# Substitutions in a nanobody against Cystatin-B

Target, Cystatin-B: MVKNKAEELAGKNFDEFTAVEFRSQVVAGMNYLIKVRVGGEEYVHLLVFQPLPYEGKPPVLIRIQTSKHRDDDLVPF

Starting nanobody, numbered sequentially: QVQLVETGGGLVQAGGSLRLSCAASGRTFSNYNMAWFRQAPGTEREFVALIFPGGFPFYADSVKGRFVISRDNDKNMAYLQMNSLKSEDTAIYYCGAKSANGRGTVDSDSDYEYWGQGTQVTVSS

Backbone model:
């Protein structure tokens, strides 16, 4: 599950994990940049890669940016 | 154009379970984020659960650990398994679709492009 990997990369557990916004990016598959509320007013941005459907591979969490705010823009990283 | 039809609502006692289904027809289902929202009388429609095309889900904090969203892209179906139901889960449940190509909010009903008619879930004590 994406939550467990995000906690591993962030080095802490999240009390909340609710997606609030996303942005897609066409690659060989699809990248999703996802803003996730993780507690109170704390957010993270996730980069999740979804391989092409015919490859039969699951989505992969590639990177996380921690200590984000609600109004921080979703920009490629 | 996508059409969405919810089924599976009904009356259930607290602590019980229900499974909601959302049947989609029309355009390519696998290109959509699918979500469940709910609305109780006198309240605004609130986010319940979201699932991206690749099957990774997100939940409202109020339902985490009790509800499970899933999808079957081959059958054009999304599902919401609701367990350990409480009286505060009583609402009309709506399935919504938002193109996964682009950007937008996902925890607000304003950015979803297609909606079903809703199905009533009533949890009695």
């Amino acid at each position: 599950m994406v939550k467990n990997k995000a906690e591993e990369l962030a080095g802490k557990n999240f009390d909340e994990f609710t997606a609030v916004e996303f942005r897609s990016q066409v690659v060989a598959g699809m990248n999703y940049l996802i803003k996730v509320r993780v507690g109170g007013e704390e957010y993270v941005h996730l980069l999740v890669f979804q391989p092409l459907p015919y490859e039969g591979k699951p989505p992969v969490l590639i990177r996380i940016q921690t200590s984000k705010h609600r109004d921080d823009d979703l920009v490629p990283f | 154009q996508v059409q969405l039809v919810e089924t599976g609502g009904g009356l259930v006692q607290a602590g019980g379970s229900l499974r909601l289904s959302c049947a989609a027809s029309g355009r390519t289902f696998s290109n959509y984020n699918m979500a469940w929202f709910r609305q109780a009388p006198g309240t605004e429609r609130e986010f319940v659960a979201l699932i991206f095309p690749g099957g990774f889900p997100f939940y409202a904090d109020s339902v985490k650990g009790r509800f499970v969203i899933s999808r079957d892209n081959d059958k054009n179906m999304a599902y919401l398994q609701m367990n350990s139901l409480k009286s505060e889960d009583t609402a009309i449940y709506y399935c919504g679709a938002k193109s996964a190509n682009g950007r937008g909010t996902v925890d607000s009903d304003s950015d979803y492009e297609y909606w079903g008619q809703g199905t009533q879930v009533t949890v009695s004590s």

All structures and binding effects here come from computation, not measurement.

1. Could you say whether R to E at position 103, in the nanobody's CDR3, favours binding? No, it is predicted to be highly unfavourable, and the starting design remains the parent. R103 forms a salt bridge with target E21 and lies against target R23 despite their like charge. The variant cannot be placed reliably, but repulsion from E21 is a plausible cause.

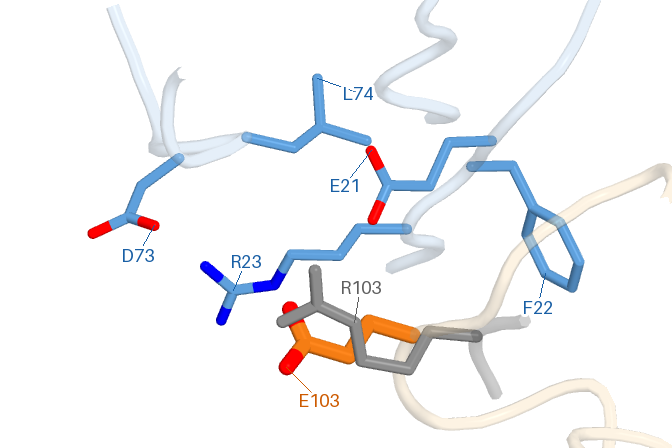
R to E at position 103 is shown near target E21, R23 and D73, with the old side chain gray, the new orange and target residues blue. Dashes in these pictures mark polar contacts in a single prediction; only those that persist from model to model count as bonds in the text.

2. Does V to L at position 106, in CDR3, make a weaker binder? No, it is predicted to be stronger, and this variant becomes the parent. Leucine keeps valine's contacts with target A19, V20 and F22 and its backbone hydrogen bond to V20, while also reaching target E21. The longer side chain probably covers this strand more fully.

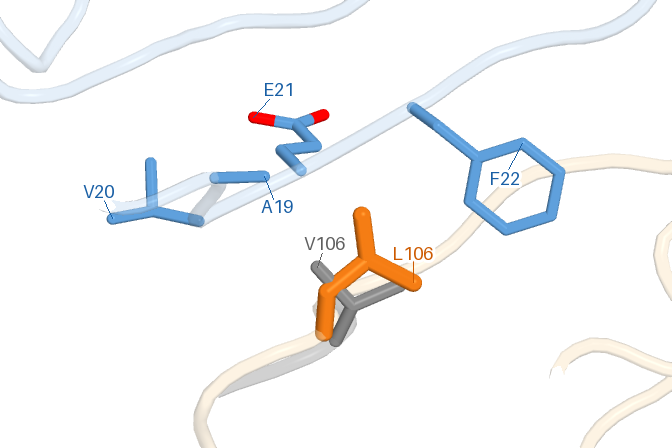
V to L at position 106 is shown with target A19, V20, E21 and F22.

3. How would you characterise G to V at position 104 with T to V at position 105? Predicted binding is severely impaired, so neither is kept. In the parent, G104 bonds backbone to backbone with target F22, while T105 only grazes target V20 and E21. The variant has no dependable placement. Losing glycine may disturb the backbone pairing, though neither substitution is tested alone.

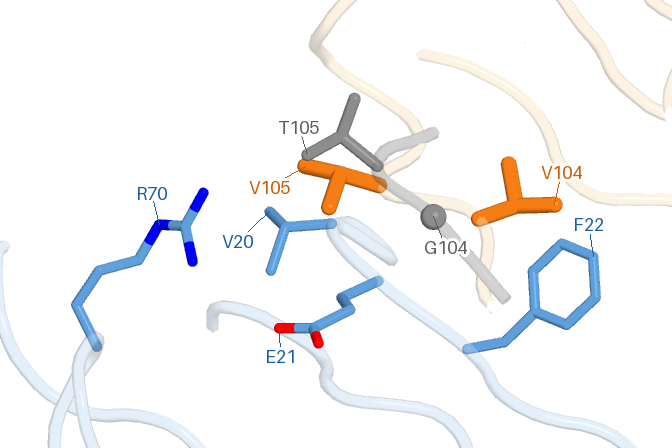
G to V at position 104 and T to V at position 105 appear beside target V20, E21 and F22.

4. Is N to L at position 33, with N to H at position 101, positive, negative or null for affinity? Positive, the prediction says, and both pass into the new parent. In CDR1, L33 rests against target F22, which asparagine hardly reached. In CDR3, H101 turns a glancing contact with target M30 into closer packing. Either or both may help by burying nonpolar surface, although binder F47 and Y59 lose their contacts with target T18.

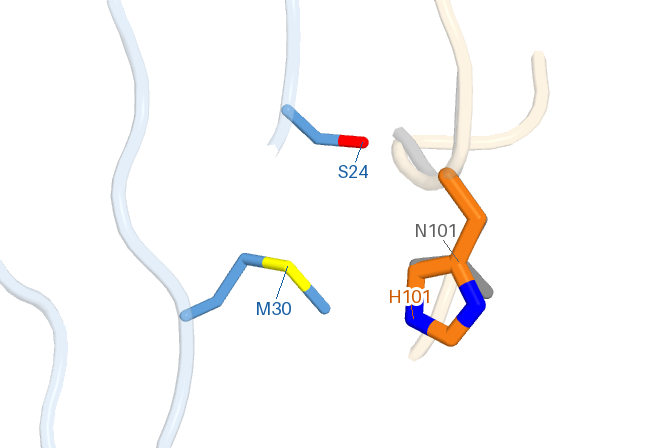
N to H at position 101 is shown with target S24 and M30.

5. What is the binding outcome of G to P at position 54, in CDR2? No meaningful shift is predicted, and the parent stays. Glycine's backbone hydrogen bond to target Q50 gives way to proline packing against target Y32, Q50 and P59. Binder F47 regains target T18 while binder A100 loses Y32, so gains and losses may cancel.

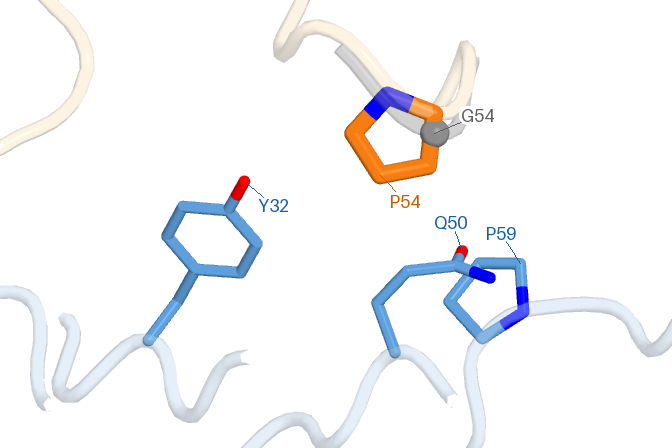
G to P at position 54 is shown with target Y32, Q50 and P59.

6. Is F to Y at position 58, in CDR2, a favourable substitution? No, it is computed to be strongly unfavourable and is dropped. Both rings contact target F17, A19 and I34, but tyrosine loses target L46. This hydrophobic patch probably accommodates a hydroxyl poorly, since burying one without a hydrogen bond partner is costly.

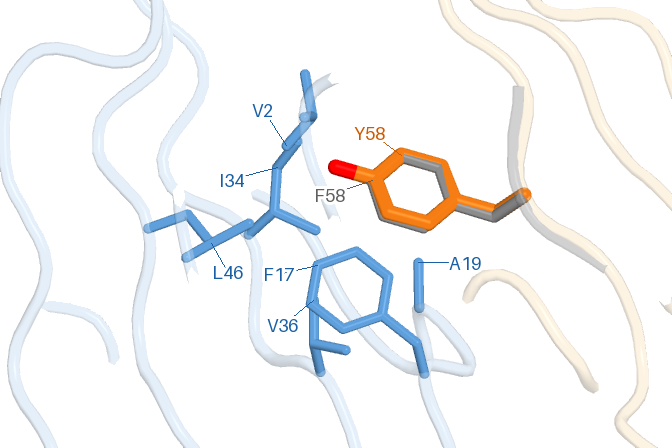
F to Y at position 58 appears among target F17, A19, I34 and L46.

7. Do P to W at position 53 and D to I at position 107 weaken the binder? Yes, predicted binding is weaker, and the parent stands. Binder P53 only brushes target Y32, whereas tryptophan reaches Q50 and P53 of the target. I107 touches target V20 as aspartate did, and binder F58 gains target V2. These added contacts do not explain the decline.

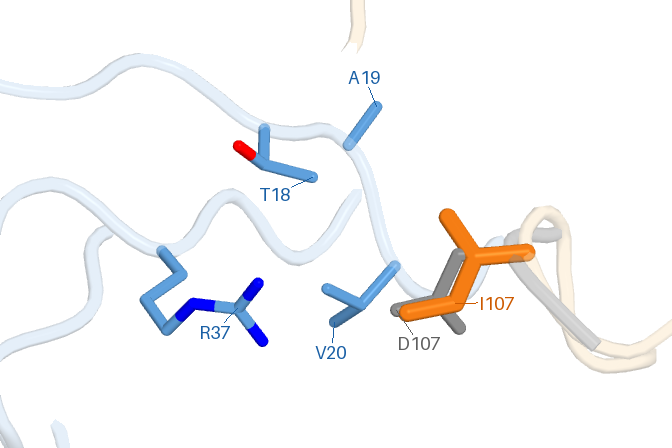
D to I at position 107 is shown near target V20 and R37.

8. How would you describe binding after L to I at position 106 and D to E at position 107? It is predicted to be impaired, so both are discarded. Isoleucine retains leucine's contacts along target A19 to F22, and glutamate keeps target V20 while adding a salt bridge to target R37. Isoleucine's branching may fit less well, but the contacts reveal no clear cause.

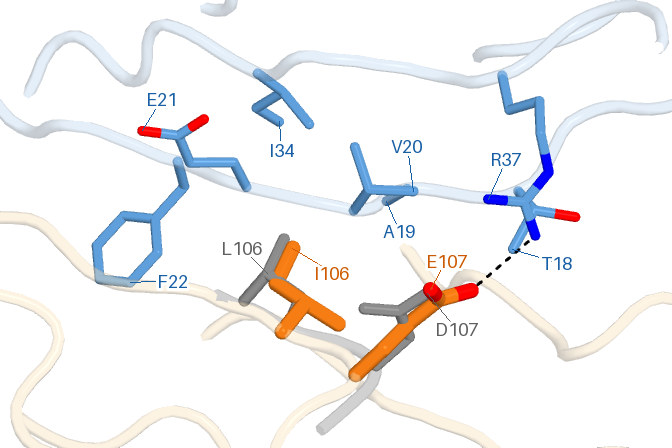
L to I at position 106 and D to E at position 107 appear with target V20, F22 and R37.

9. How would you rate F to Y at position 56, with S to P at position 99, for affinity? The expected effect is negative, and the parent is unchanged. Y56, in CDR2, keeps target V2, V48 and P59 but loses Y32 and I34. P99, like serine, only skims target F22. Binder A100 gains a backbone hydrogen bond to target Y32, while binder K98 and H101 lose target F22 and M30 respectively, suggesting that CDR3 shifts. Either substitution could be responsible.

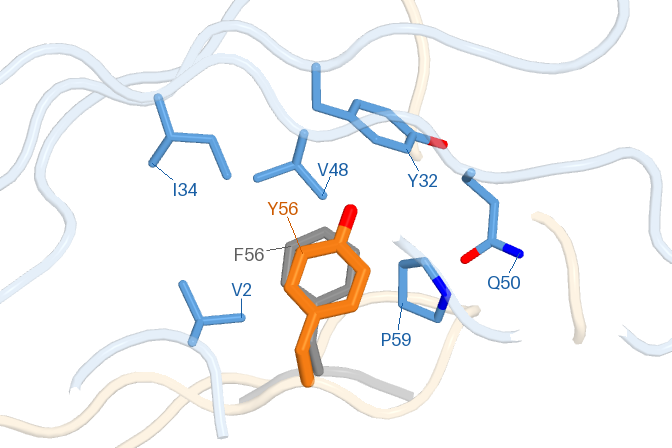
F to Y at position 56 is shown with target V2, Y32, I34, V48 and P59.

10. What happens to binding with G to W at position 104? A large reduction is predicted, so glycine stays. Tryptophan preserves the backbone hydrogen bond with target F22 and adds packing there, but binder K98 loses F22 and binder F58 trades target L46 for V36. Binder D61 also nears the like-charged target E16. Together with variant 3, this suggests little room for a bulky side chain here.

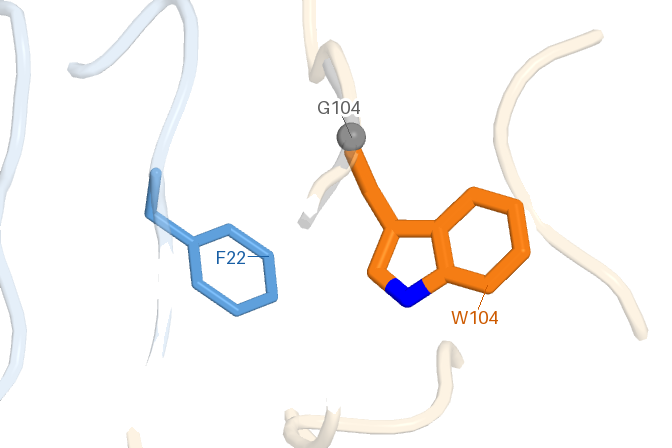
G to W at position 104 is shown beside target F22.

11. Would G to T at position 54 with F to W at position 56 be favourable? No, the pair is predicted to be unfavourable and is not kept. T54 exchanges the backbone hydrogen bond to target Q50 for packing resembling that of the neutral proline. W56 leaves target Y32 and I34 and reaches V60 and L61. Elsewhere, binder Y59 regains target T18 and binder D61 approaches target E16. The added bulk may displace CDR2.

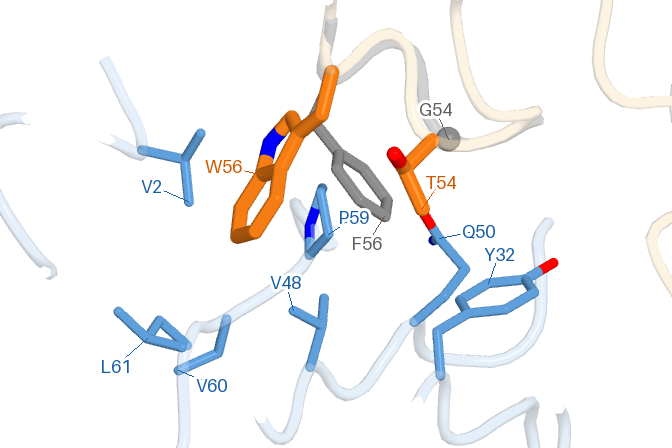
G to T at position 54 and F to W at position 56 appear with target Y32, Q50, P59 and L61.

12. Is the binder weaker with G to S at position 54 and D to S at position 107? Yes, much weaker by prediction, so the parent remains. S54 still hydrogen bonds to target Q50 and adds packing there and at target P59, but S107 largely lets go of target V20. Binder K64 loses its bond to the target D15 backbone, and binder D61 nears target E16. These costs may outweigh the added packing.

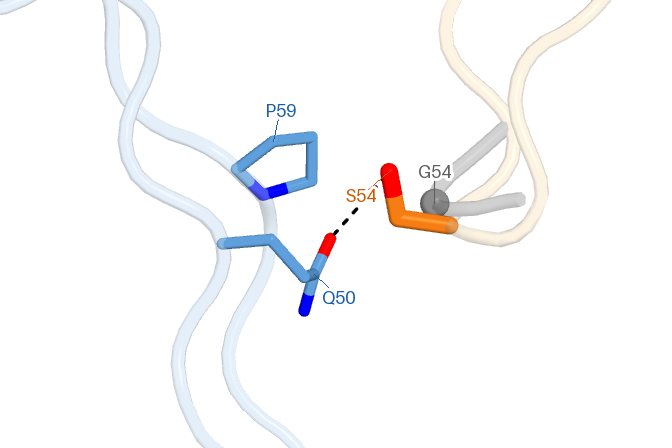
G to S at position 54 is shown with target Q50 and P59.

13. How would you characterise L to N at position 33 with L to V at position 106? Modelled binding is greatly impaired, and both leucines stay. Restoring these starting residues loosens the contact of position 33 with target F22 and removes that of position 106 with target E21. Binder F47 and Y59 recover target T18, apparently too little to compensate. This agrees with variants 2 and 4.

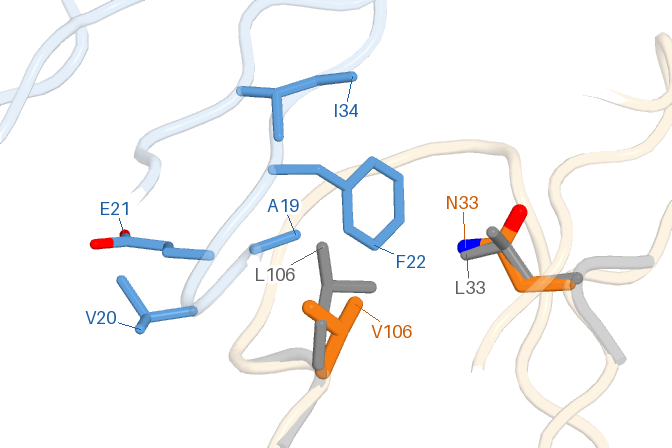
L to N at position 33 and L to V at position 106 appear with target A19, V20, E21 and F22.

14. Is L to I at position 33, with F to V at position 56, positive, negative or null for affinity? It is predicted to be positive, and this variant becomes the parent. I33 maintains the contact with target F22. V56 keeps target V2 and P59 but gives up Y32, I34 and V48, while binder Y59 regains its backbone hydrogen bond to target T18. A smaller residue may let CDR2 settle better, but the two contributions cannot be separated.

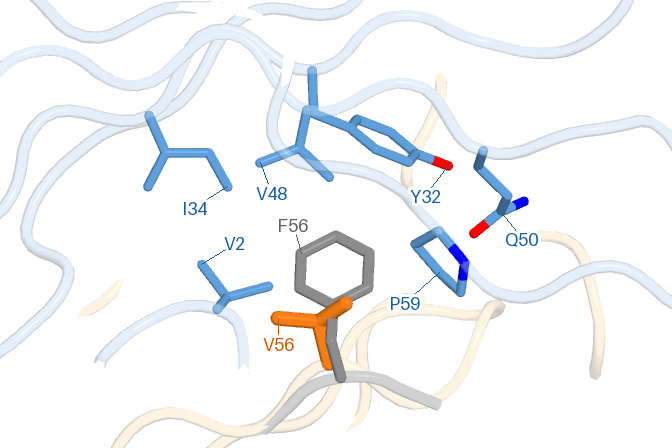
F to V at position 56 is shown with target V2, Y32, I34, V48 and P59.

15. What is the outcome of F to Y at position 52 with D to W at position 107? Predicted binding falls sharply, and neither is retained. In the parent, F52 of CDR2 sits against target F22, Y32 and I34, while D107 touches target V20 and forms a salt bridge with target R37. The variant's placement is uncertain, so a buried hydroxyl and a lost charge pair are only possible explanations.

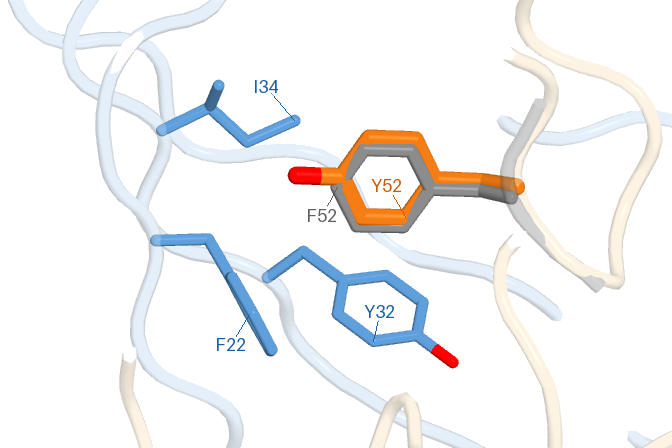
F to Y at position 52 is shown with target F22, Y32 and I34.

16. Could you say whether I to K at position 33 with L to G at position 106 favours binding? No, the prediction is very unfavourable, and the parent stands. I33 and L106 both contact target F22, and L106 also covers target A19 to E21. No trustworthy arrangement emerges for the variant. Introducing a charge while removing leucine's side chain probably disrupts this hydrophobic cluster.

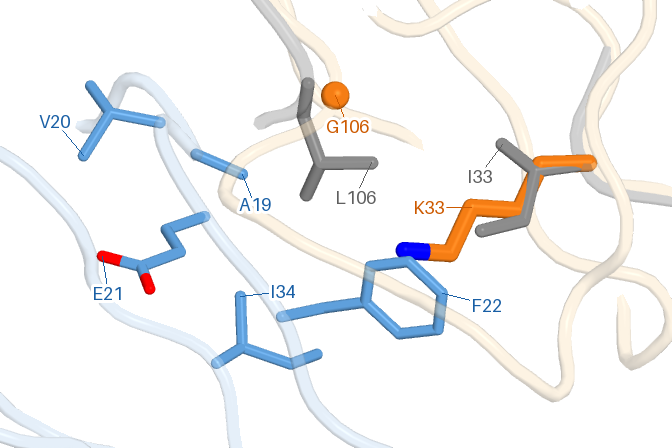
I to K at position 33 and L to G at position 106 are overlaid on the parent's pose near target A19, V20 and F22.

The best design is variant 14, predicted to bind far better than the start, with I33, V56, H101 and L106: QVQLVETGGGLVQAGGSLRLSCAASGRTFSNYIMAWFRQAPGTEREFVALIFPGGVPFYADSVKGRFVISRDNDKNMAYLQMNSLKSEDTAIYYCGAKSAHGRGTLDSDSDYEYWGQGTQVTVSS

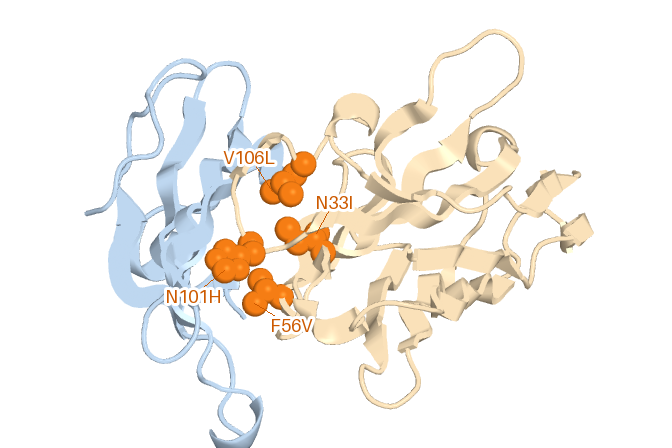
The final complex shows the target in pale blue and the binder in pale orange, with side chains that differ from the start as orange spheres.

The predictions favour a binder that covers the target's strands around A19, F22 and I34 with nonpolar side chains: leucine at 106, isoleucine or leucine at 33, and phenylalanine at 52 and 58. L106 and F58 are supported by single substitutions, while the evidence for positions 33 and 52, and for V56 and H101, comes from pairs.

They also favour keeping CDR3's backbone paired with the target, through binder G102, G104 and L106 to target S24, F22 and V20. Beside this pairing, binder R103 forms salt bridges with target E21 and D73, and binder D107 with target R37. Every variant replacing D107 fares worse, though each carries another substitution.

The predictions argue against a negative charge at 103, bulk at 104 and a hydroxyl at 58, and less directly against polar residues at 33 and larger aromatics at 56. Extra contacts alone are a poor guide, as several variants gain them and still lose predicted affinity.